Our target was a bacterial protein containing a DUF4468 domain, and the sequence used may be just one domain of it. Its binding site spread across strands, a helix and nearby loops, mixing aromatic and methionine side chains with polar and charged ones.

Here is the target: MKLFRIFLSLLLALPGACLAELANENLLQNMPDGYKVDFQTRQGNMLLKEMVPRAQTVKNWTEMLTTQIFLSMKNATPEQFQTRMEKSWLVACKDGGVASVTKGEENGYAFSIWLQTCPLNQSTGKPEVTFFKAIKGNDSFYLVQKAFKFDLGCPKMLQNNQFLSPKKWPYLPEQENVVLRFMISRIVTGTSS

And here is the starting design, a 63-residue minibinder: MSDKDLTPKEIERMFVMAIAQAIGKYRGETGAEVMEKYAKVMKKLDDDDDDDFDAILADLLDL

Predicted starting complex, target first:
């Protein structure tokens, strides 16, 4: 009698309880082909991961994917962060630009995607573009960044100043779709990857 | 208060860290270098002090 009740409780708890306990938030971000994690750390409540092409480093890169998870940061919104980041960017980059790409809700999580441009990086003398996705989770706040530095002989982006002008981005739908596919980070519950 | 919501000050400090990371990379710093500077600046702040977010960020990035 007591043993039978114990078995029934264990059976009901293990399958359903394990799935329910695994319903924690997860940032789903695929590693781009040919990339590596070159730096990762935890600073207090922040988890940081920096990823670059395998031939590059965090000290010498032309493109970088960054993920940051702010544990327990439940009461900040993507728009609050976007506003503060854009203000600071425009101070830091002469003739810099900012542009919203899209915002809304995905899987029940509020998000914002925007870009920031710098025509002249003060350190390198080269143009830069960074795309951001911020996601408000139930448990944490999530930030994904994809940064591009350009040099001599770079693709059409250096020859087409329209990528460095936020007012014309995203008036290039083909390139907008490439960027959005690259920024496919999302929050899921459980182990669905 | 059983809720563990971050205070506005704590949120601002997290924003400073994230913004410094993004701008630091633009200025040629690594994430490790920015995080080390951040940790040093935060150790000097009193919990009761009012933060000047823009001044802290400028100091971190040598603006």
């Amino acid at each position: 009698m007591k043993l039978f009740r114990i078995f029934l409780s264990l059976l009901l708890a293990l399958p359903g309880a394990c799935l329910a306990e695994l319903a924690n938030e997860n940032l789903l971000q695929n590693m781009p082909d040919g990339y590596k994690v070159d730096f990762q750390t935890r600073q207090g409540n922040m988890l940081l991961k920096e990823m670059v092409p395998r031939a590059q480093t965090v000290k010498n890169w032309t493109e970088m994917l960054t993920t940051q998870i702010f544990l327990s940061m439940k009461n900040a919104t993507p728009e609050q962060f976007q506003t503060r980041m854009e203000k600071s960017w425009l101070v830091a980059c002469k003739d810099g630009g900012v542009a919203s790409v899209t915002k809304g809700e995905e899987n029940g999580y509020a998000f914002s995607i925007w870009l920031q441009t710098c025509p002249l990086n003060q350190s390198t003398g080269k143009p830069e573009v960074t795309f951001f996705k911020a996601i408000k989770g139930n448990d944490s706040f999530y930030l994904v960044q994809k940064a591009f530095k350009f040099d001599l002989g770079c693709p059409k982006m250096l020859q087409n100043n329209q990528f460095l002008s936020p007012k014309k981005w995203p008036y290039l739908p083909e390139q907008e779709n490439v960027v959005l596919r690259f920024m496919i980070s999302r929050i899921v519950t459980g182990t669905s990857s | 208060m059983s809720d563990k919501d971050l205070t506005p000050k704590e949120i601002e400090r997290m924003f400073v860290m994230a913004i410094a990371q993004a701008i630091g990379k633009y200025r040629g710093e690594t994430g490790a270098e920015v995080m080390e500077k951040y940790a040093k600046v935060m150790k000097k702040l009193d919990d009761d002090d009012d933060d000047d977010f823009d001044a802290i960020l400028a100091d971190l990035l040598d603006l």

The binder's first helix lay along this site, from the target's Phe70, Met73 and Phe81 at one end to its Trp89 and Glu128 at the other. Each variant was made from the best design so far, which I'll call the parent sequence. Nothing was measured in a lab: every structure and every effect came from computation.

## Variant 1: L6S and A39L

We began with L6S and A39L, and predicted binding was unchanged. Like the leucine before it, the binder's loop residue Ser6 rested against the target's Met73 and hydrogen-bonded to Asn75 through its backbone, a bond that needs no particular side chain. Position 39, in the binder's second helix, only grazed the target's Gln43 either way. Neither mutation was kept.

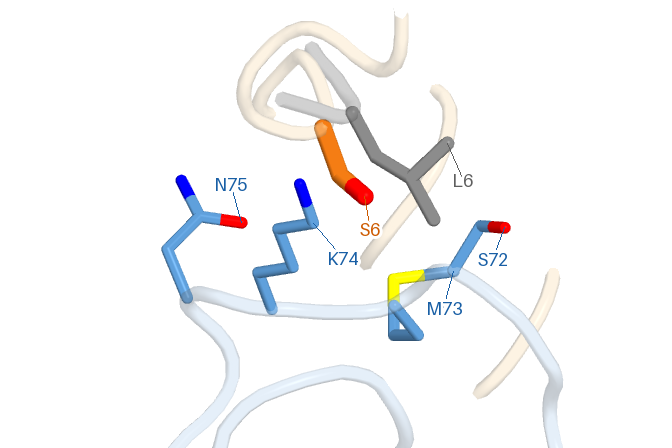
L6S beside target residues Ser72 to Asn75, with the old side chain in gray, the new one in orange and the target's residues in blue. The close-ups each come from a single predicted structure, whose polar contacts are dashed; the text goes by what most predictions agree on, which may be fewer bonds.

## Variant 2: F15I and F53L

With F15I and F53L, the modelled interaction got weaker. Phe15, in the binder's first helix, had touched the target's Met73, Ala76, Gln80, Phe81 and Arg84, whereas isoleucine no longer reached Ala76 or Gln80. In the binder's third helix, Leu53 drew back from the target's Arg84. The smaller side chains probably covered this surface less well, though either could have been responsible.

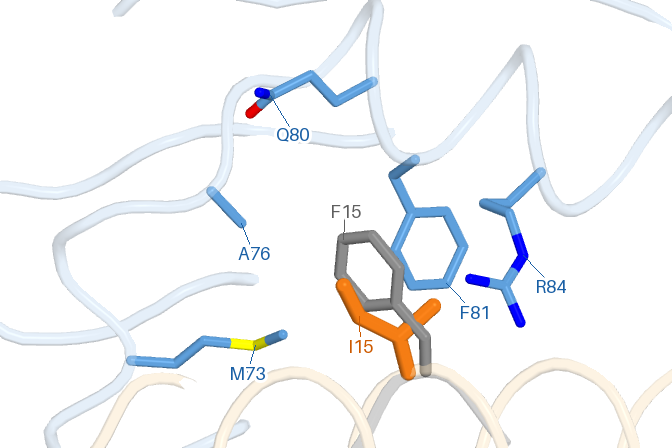
F15I among the target's Met73, Ala76, Gln80, Phe81 and Arg84.

## Variant 3: M14I and F53Y

M14I with F53Y ranked about level with the parent sequence, which stayed in place. The binder's Ile14 gave up the target's Asn45 but held on to Phe70 and Met73, suggesting that the hydrophobic contacts were the useful ones. Its Tyr53 only brushed the target's Arg84, at no evident cost.

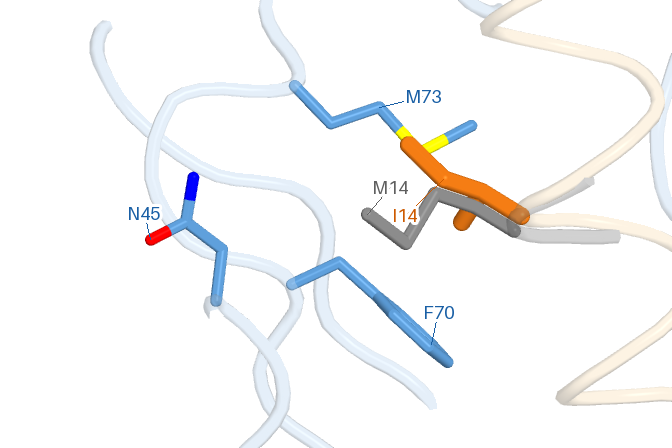
M14I with the target's Asn45, Phe70 and Met73.

## Variant 4: R27H and G31E

Next came R27H and G31E, which reduced predicted binding. Binder position 27 made only glancing contact before and after. In the second helix, Glu31 reached the target's Phe39 and Leu48, but also brought its negative charge close to Glu50, while the binder's Ala32 lost its contact with that same Phe39. Repulsion and crowding are plausible explanations.

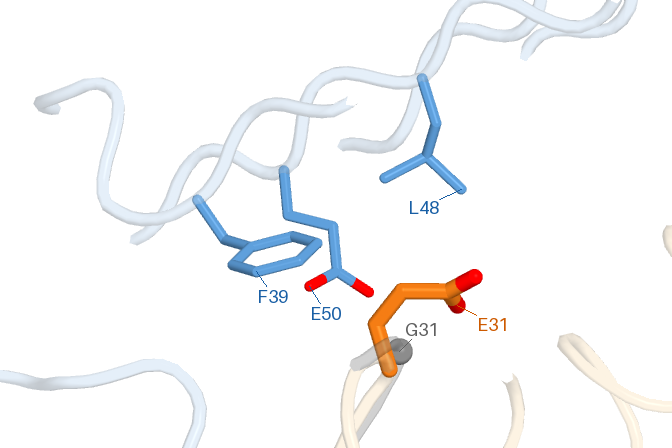
G31E near the target's Phe39, Leu48 and Glu50.

## Variant 5: M17L and Y26M

M17L and Y26M, both in the first helix, improved predicted binding and gave us a new parent sequence. The binder's Leu17 met the target's Gln43 and Met46, just as methionine had. Its Met26 kept tyrosine's contacts with the target's Trp89, Cys118 and Glu128 and the backbone hydrogen bond to Asn121, although it no longer touched Cys93. A flexible methionine may have fitted beside the tryptophan more comfortably than a rigid ring, but the two mutations came together and must share the credit.

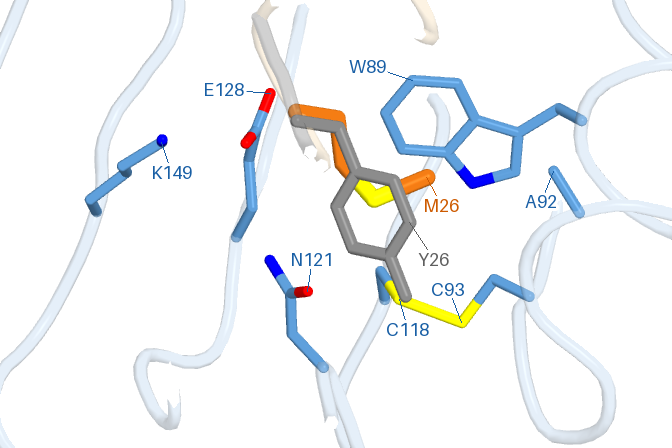
Y26M with target residues including Trp89, Cys93, Cys118, Asn121 and Glu128.

## Variant 6: A18V and M26R

The variant carrying A18V and M26R ranked lower. The binder's Val18 added the target's Gln68 to alanine's contacts with Phe70 and Phe81. Its Arg26 lost the target's Cys118 but formed a salt bridge with Glu128 and hydrogen bonds to the backbone of Ala92 and Leu120. So extra bonds were no guarantee. Burying a charge may have cost more than they returned, or valine may have crowded a tight spot.

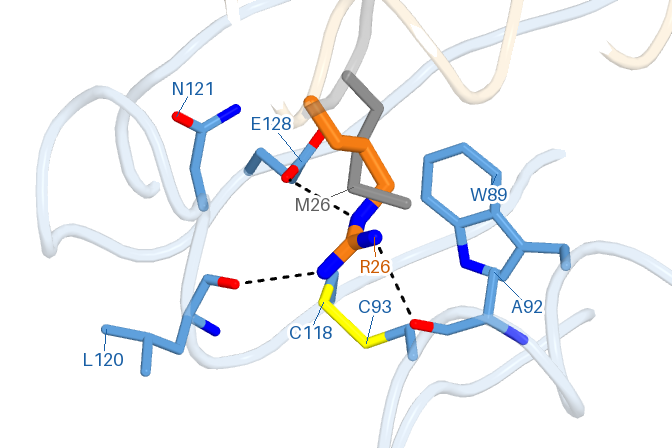
M26R with target residues including Trp89, Ala92, Leu120 and Glu128.

## Variant 7: L6G and F15S

Under L6G and F15S, predicted binding fell sharply. The binder's Gly6 lost leucine's contact with the target's Met73. Its Ser15 scarcely reached the target's Met73 and Phe81, leaving the rest of phenylalanine's patch behind. Removing two hydrophobic side chains from the same region probably explains the size of the drop.

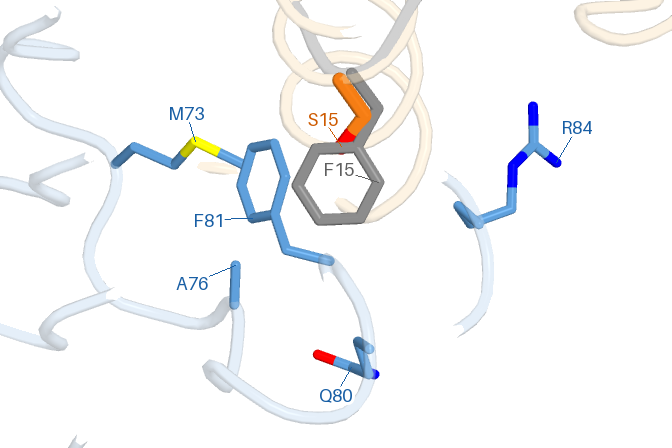
F15S facing the target's Met73, Ala76, Gln80, Phe81 and Arg84.

## Variant 8: R13K and T30Y

R13K with T30Y was expected to be a much weaker binder. Binder position 13 had no lasting contact with the target in either form. In the loop after the first helix, Tyr30 kept threonine's contact with the target's Lys59 and added Val58. A bulky ring may have sat awkwardly there, but these contacts don't explain so large a loss.

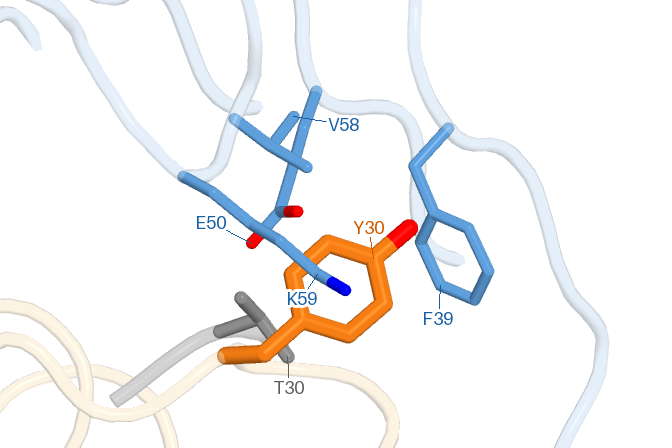
T30Y near the target's Phe39, Glu50, Val58 and Lys59.

## Variant 9: L6Q and I23L

L6Q and I23L weakened the modelled interaction. The binder's Gln6 stayed against the target's Met73 and hydrogen-bonded to the backbone of Ser72 and Lys74. Its Leu23 retained the target's Ser88, Trp89 and Ala92 and added Met85. Neither looked harmful locally, although the binder's Lys25 lost its hydrogen bond to the target's Thr66, so the helix may have settled differently.

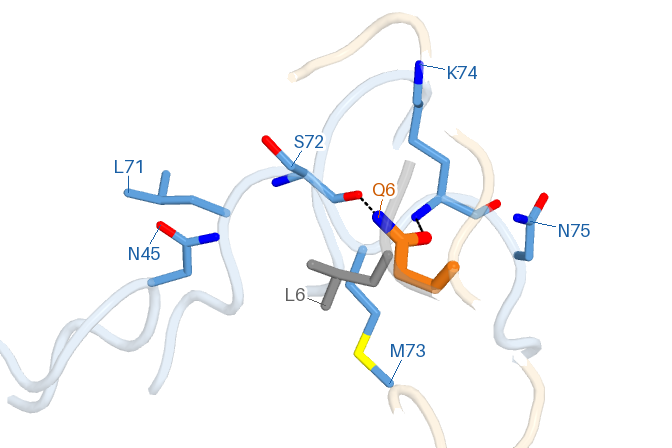
L6Q alongside the target's Asn45 and Leu71 to Asn75.

## Variant 10: D5P and K25R

D5P and K25R made no real difference to predicted binding and were not kept. The binder's Pro5 gave up aspartate's salt bridge to the target's Lys74 and hydrogen bond to Asn75. Binder position 25 changed partners: lysine had bonded with the target's Glu50 and Thr66, while arginine reached Glu128, Thr130 and Gln145. This polar patch apparently accommodated either long, positive side chain.

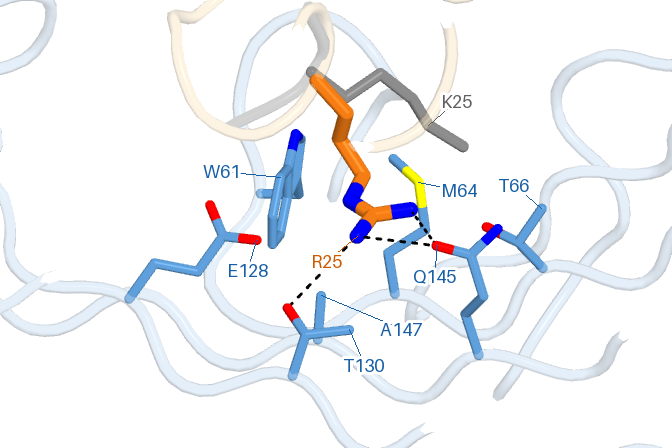
K25R with target residues including Trp61, Thr66, Glu128, Thr130 and Gln145.

## Variant 11: M1E and L63K

Changing the binder's two ends, with M1E and L63K, left the ranking about where it was, and the parent sequence stood. Position 1 had no stable contact before or after, and Lys63 lost only a faint touch on the target's Val91. There was probably little here to disturb.

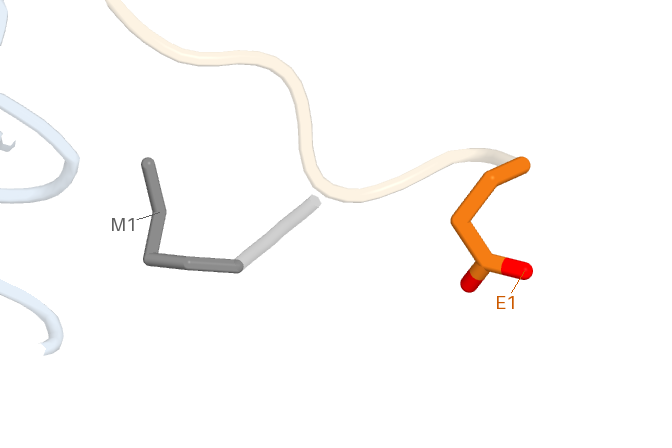
M1E, with the old binder laid onto the new pose and no target residue close enough to draw.

## Variant 12: A18E and F53L

Predicted binding was reduced by A18E and F53L. The binder's Ala18 had sat against the target's Phe70 and Phe81. Glutamate kept those contacts, reached Leu143 and hydrogen-bonded to Gln68, but that bond may have been poor compensation for placing a charge among hydrophobic residues. The binder's Leu53 again made only marginal contact with the target's Arg84.

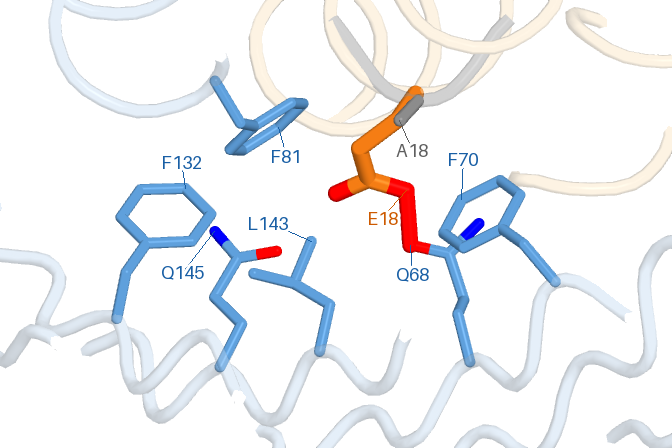
A18E with target residues including Gln68, Phe70, Phe81 and Leu143.

## Variant 13: D3E and I23V

D3E with I23V ranked alongside the parent sequence and did not replace it. Position 3, in the binder's opening loop, lost a backbone hydrogen bond to the target's Lys74. The shorter Val23 let go of the target's Ser88 and Ala92 but stayed on Trp89, which may have been the contact that mattered most there.

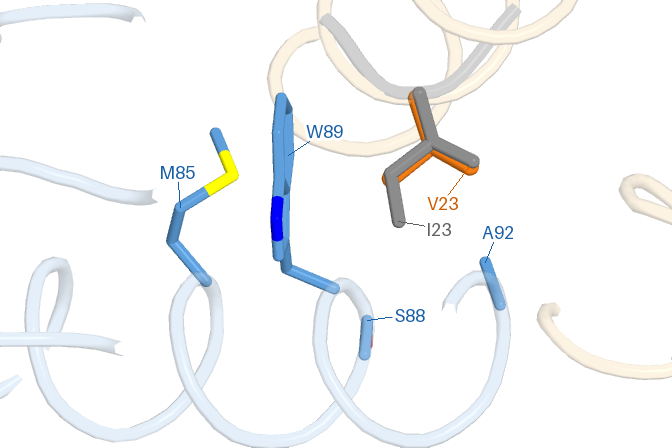
I23V beside the target's Met85, Ser88, Trp89 and Ala92.

## Variant 14: M14L and T30L

The modelled interaction held steady with M14L and T30L, and neither was carried forward. The binder's Leu14 kept the target's Phe70 and Met73 and added Asn45. Its Leu30 touched the target's Val58 as well as Lys59. Notice that tyrosine had touched the same pair in variant 8, so reaching Val58 was unlikely in itself to have caused that loss.

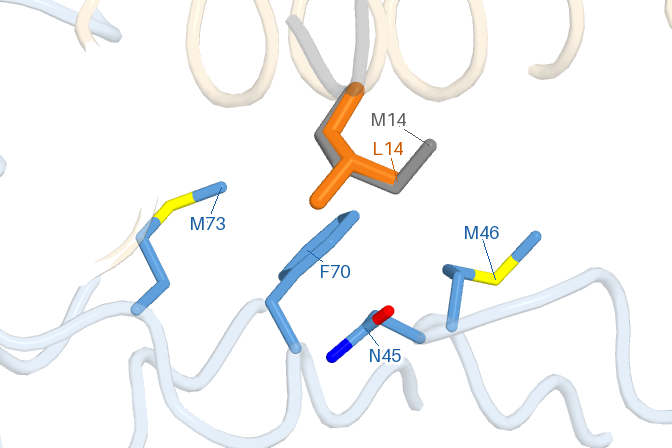
M14L with the target's Asn45, Met46, Phe70 and Met73.

## Variant 15: E12W and M26Y

Combining E12W with M26Y gave a variant that ranked lower. In the binder's first helix, Trp12 lost glutamate's salt bridge to the target's Arg84, while Tyr26 recovered its original contacts, including the target's Cys93. That fitted a preference for methionine at position 26, but the missing salt bridge could equally have been the cause.

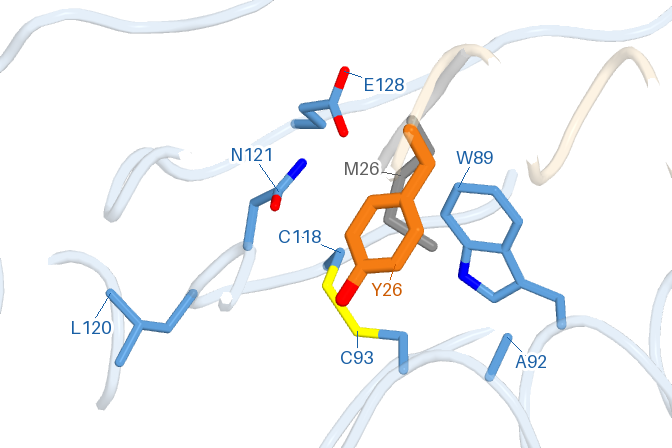
M26Y with target residues including Trp89, Cys93, Cys118, Asn121 and Glu128.

## Variant 16: I11V and F53L

I11V and F53L left predicted binding unchanged, and the parent sequence remained. The binder's Val11 kept the target's Met73 but lost Asn75, and its Leu53 stayed against the target's Arg84 this time. Since F53L was tolerated here, its earlier companions, F15I and A18E, became the likelier causes of those two losses.

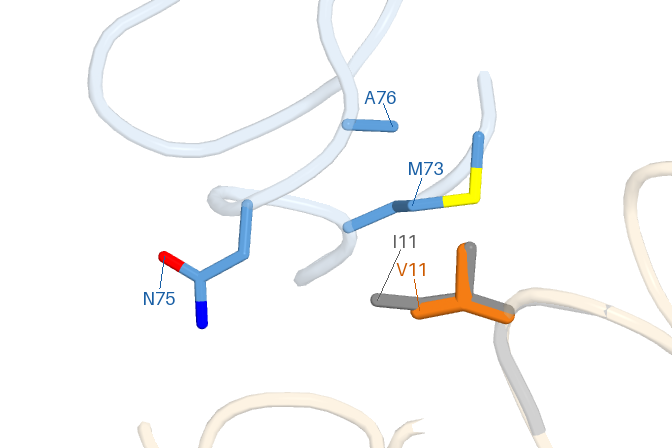
I11V near the target's Met73, Asn75 and Ala76.

## Variant 17: Q21I and L60V

Q21I with L60V was expected to be a stronger binder, and it became the parent sequence. In the binder's first helix, Gln21 had lightly touched the target's Leu48, Glu50 and Gln68, and isoleucine only skimmed Met46 and Gln68. Position 60, in the third helix, had no lasting target contact either way. The binder's Met26 did gain packing against the target's Asn121. Perhaps the helix sat better, but the contacts offer no clear explanation and single out neither mutation.

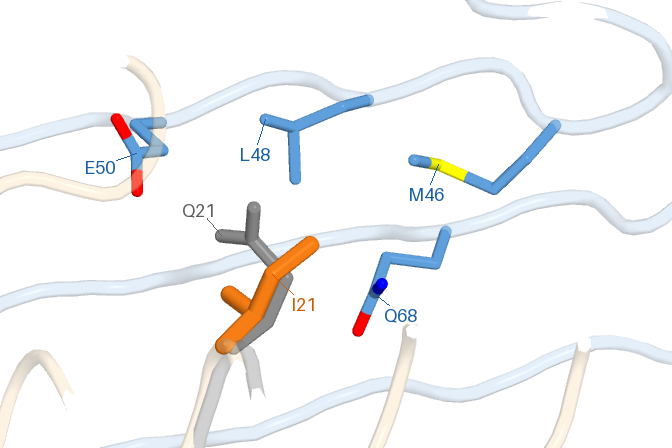
Q21I facing the target's Met46, Leu48, Glu50 and Gln68.

## Variant 18: M1N and F15M

M1N and F15M ranked about the same as the parent sequence and were not adopted. The binder's Asn1 lost only a faint contact with the target's Ser72. Its Met15 kept the target's Met73 and Gln80 while losing Ala76 and Phe81. Isoleucine and serine had both failed to reach Gln80, so a long hydrophobic side chain may have mattered more than an aromatic ring, though the backgrounds differed.

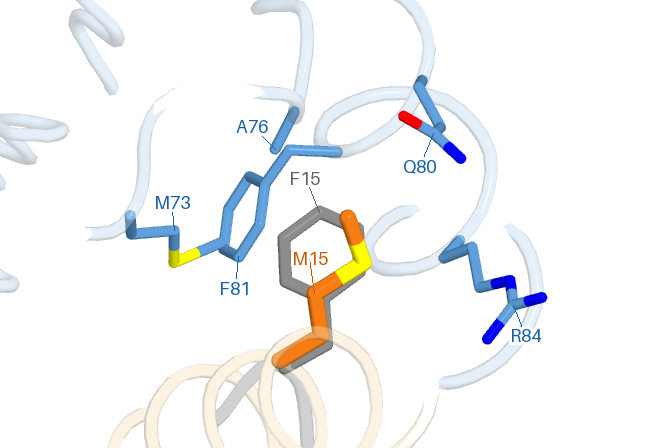
F15M among the target's Met73, Ala76, Gln80, Phe81 and Arg84.

## What the predictions favored

The best design was variant 17, which carried M17L, Q21I, Y26M and L60V. It ranked far higher than the start, and its interface was predicted with confidence.

Here is its sequence: MSDKDLTPKEIERMFVLAIAIAIGKMRGETGAEVMEKYAKVMKKLDDDDDDDFDAILADVLDL

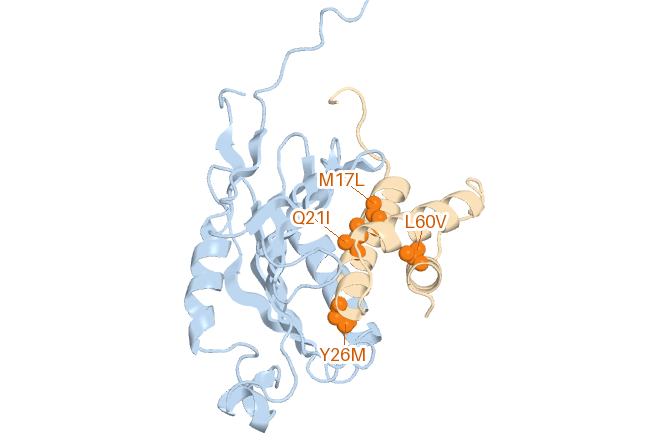
The whole final complex, with the target in pale blue, the binder in pale orange and the side chains that differ from the start as orange spheres.

So what did this target want? Because mutations came in pairs, my answers for single positions are inferences. The predictions favored a mostly hydrophobic face on the binder's first helix. Its Ile11, Met14, Phe15 and Ala18 covered the region around the target's Phe70, Met73 and Phe81, and its Ile19, Ala22, Ile23 and Met26 continued across the target's Met85, Phe132 and Trp89.

On the binder, that meant phenylalanine or methionine at position 15, a small alanine at 18, and methionine at 26 together with leucine at 17. Isoleucine at 21 was favored together with valine at 60. Position 14 accepted methionine, isoleucine or leucine, positions 11 and 23 accepted isoleucine or valine, and position 25 took lysine or arginine, each pairing with a target glutamate.

The predictions argued against shorter side chains at binder position 15, charges in the hydrophobic surroundings of 18 and 26, and an acid at 31 beside the target's Glu50. More tentatively, they disfavored tyrosine at 30 and giving up the binder's Glu12. Above all, they seemed to reward side chains whose size and polarity suited their surroundings, since added contacts often came with a lower rank.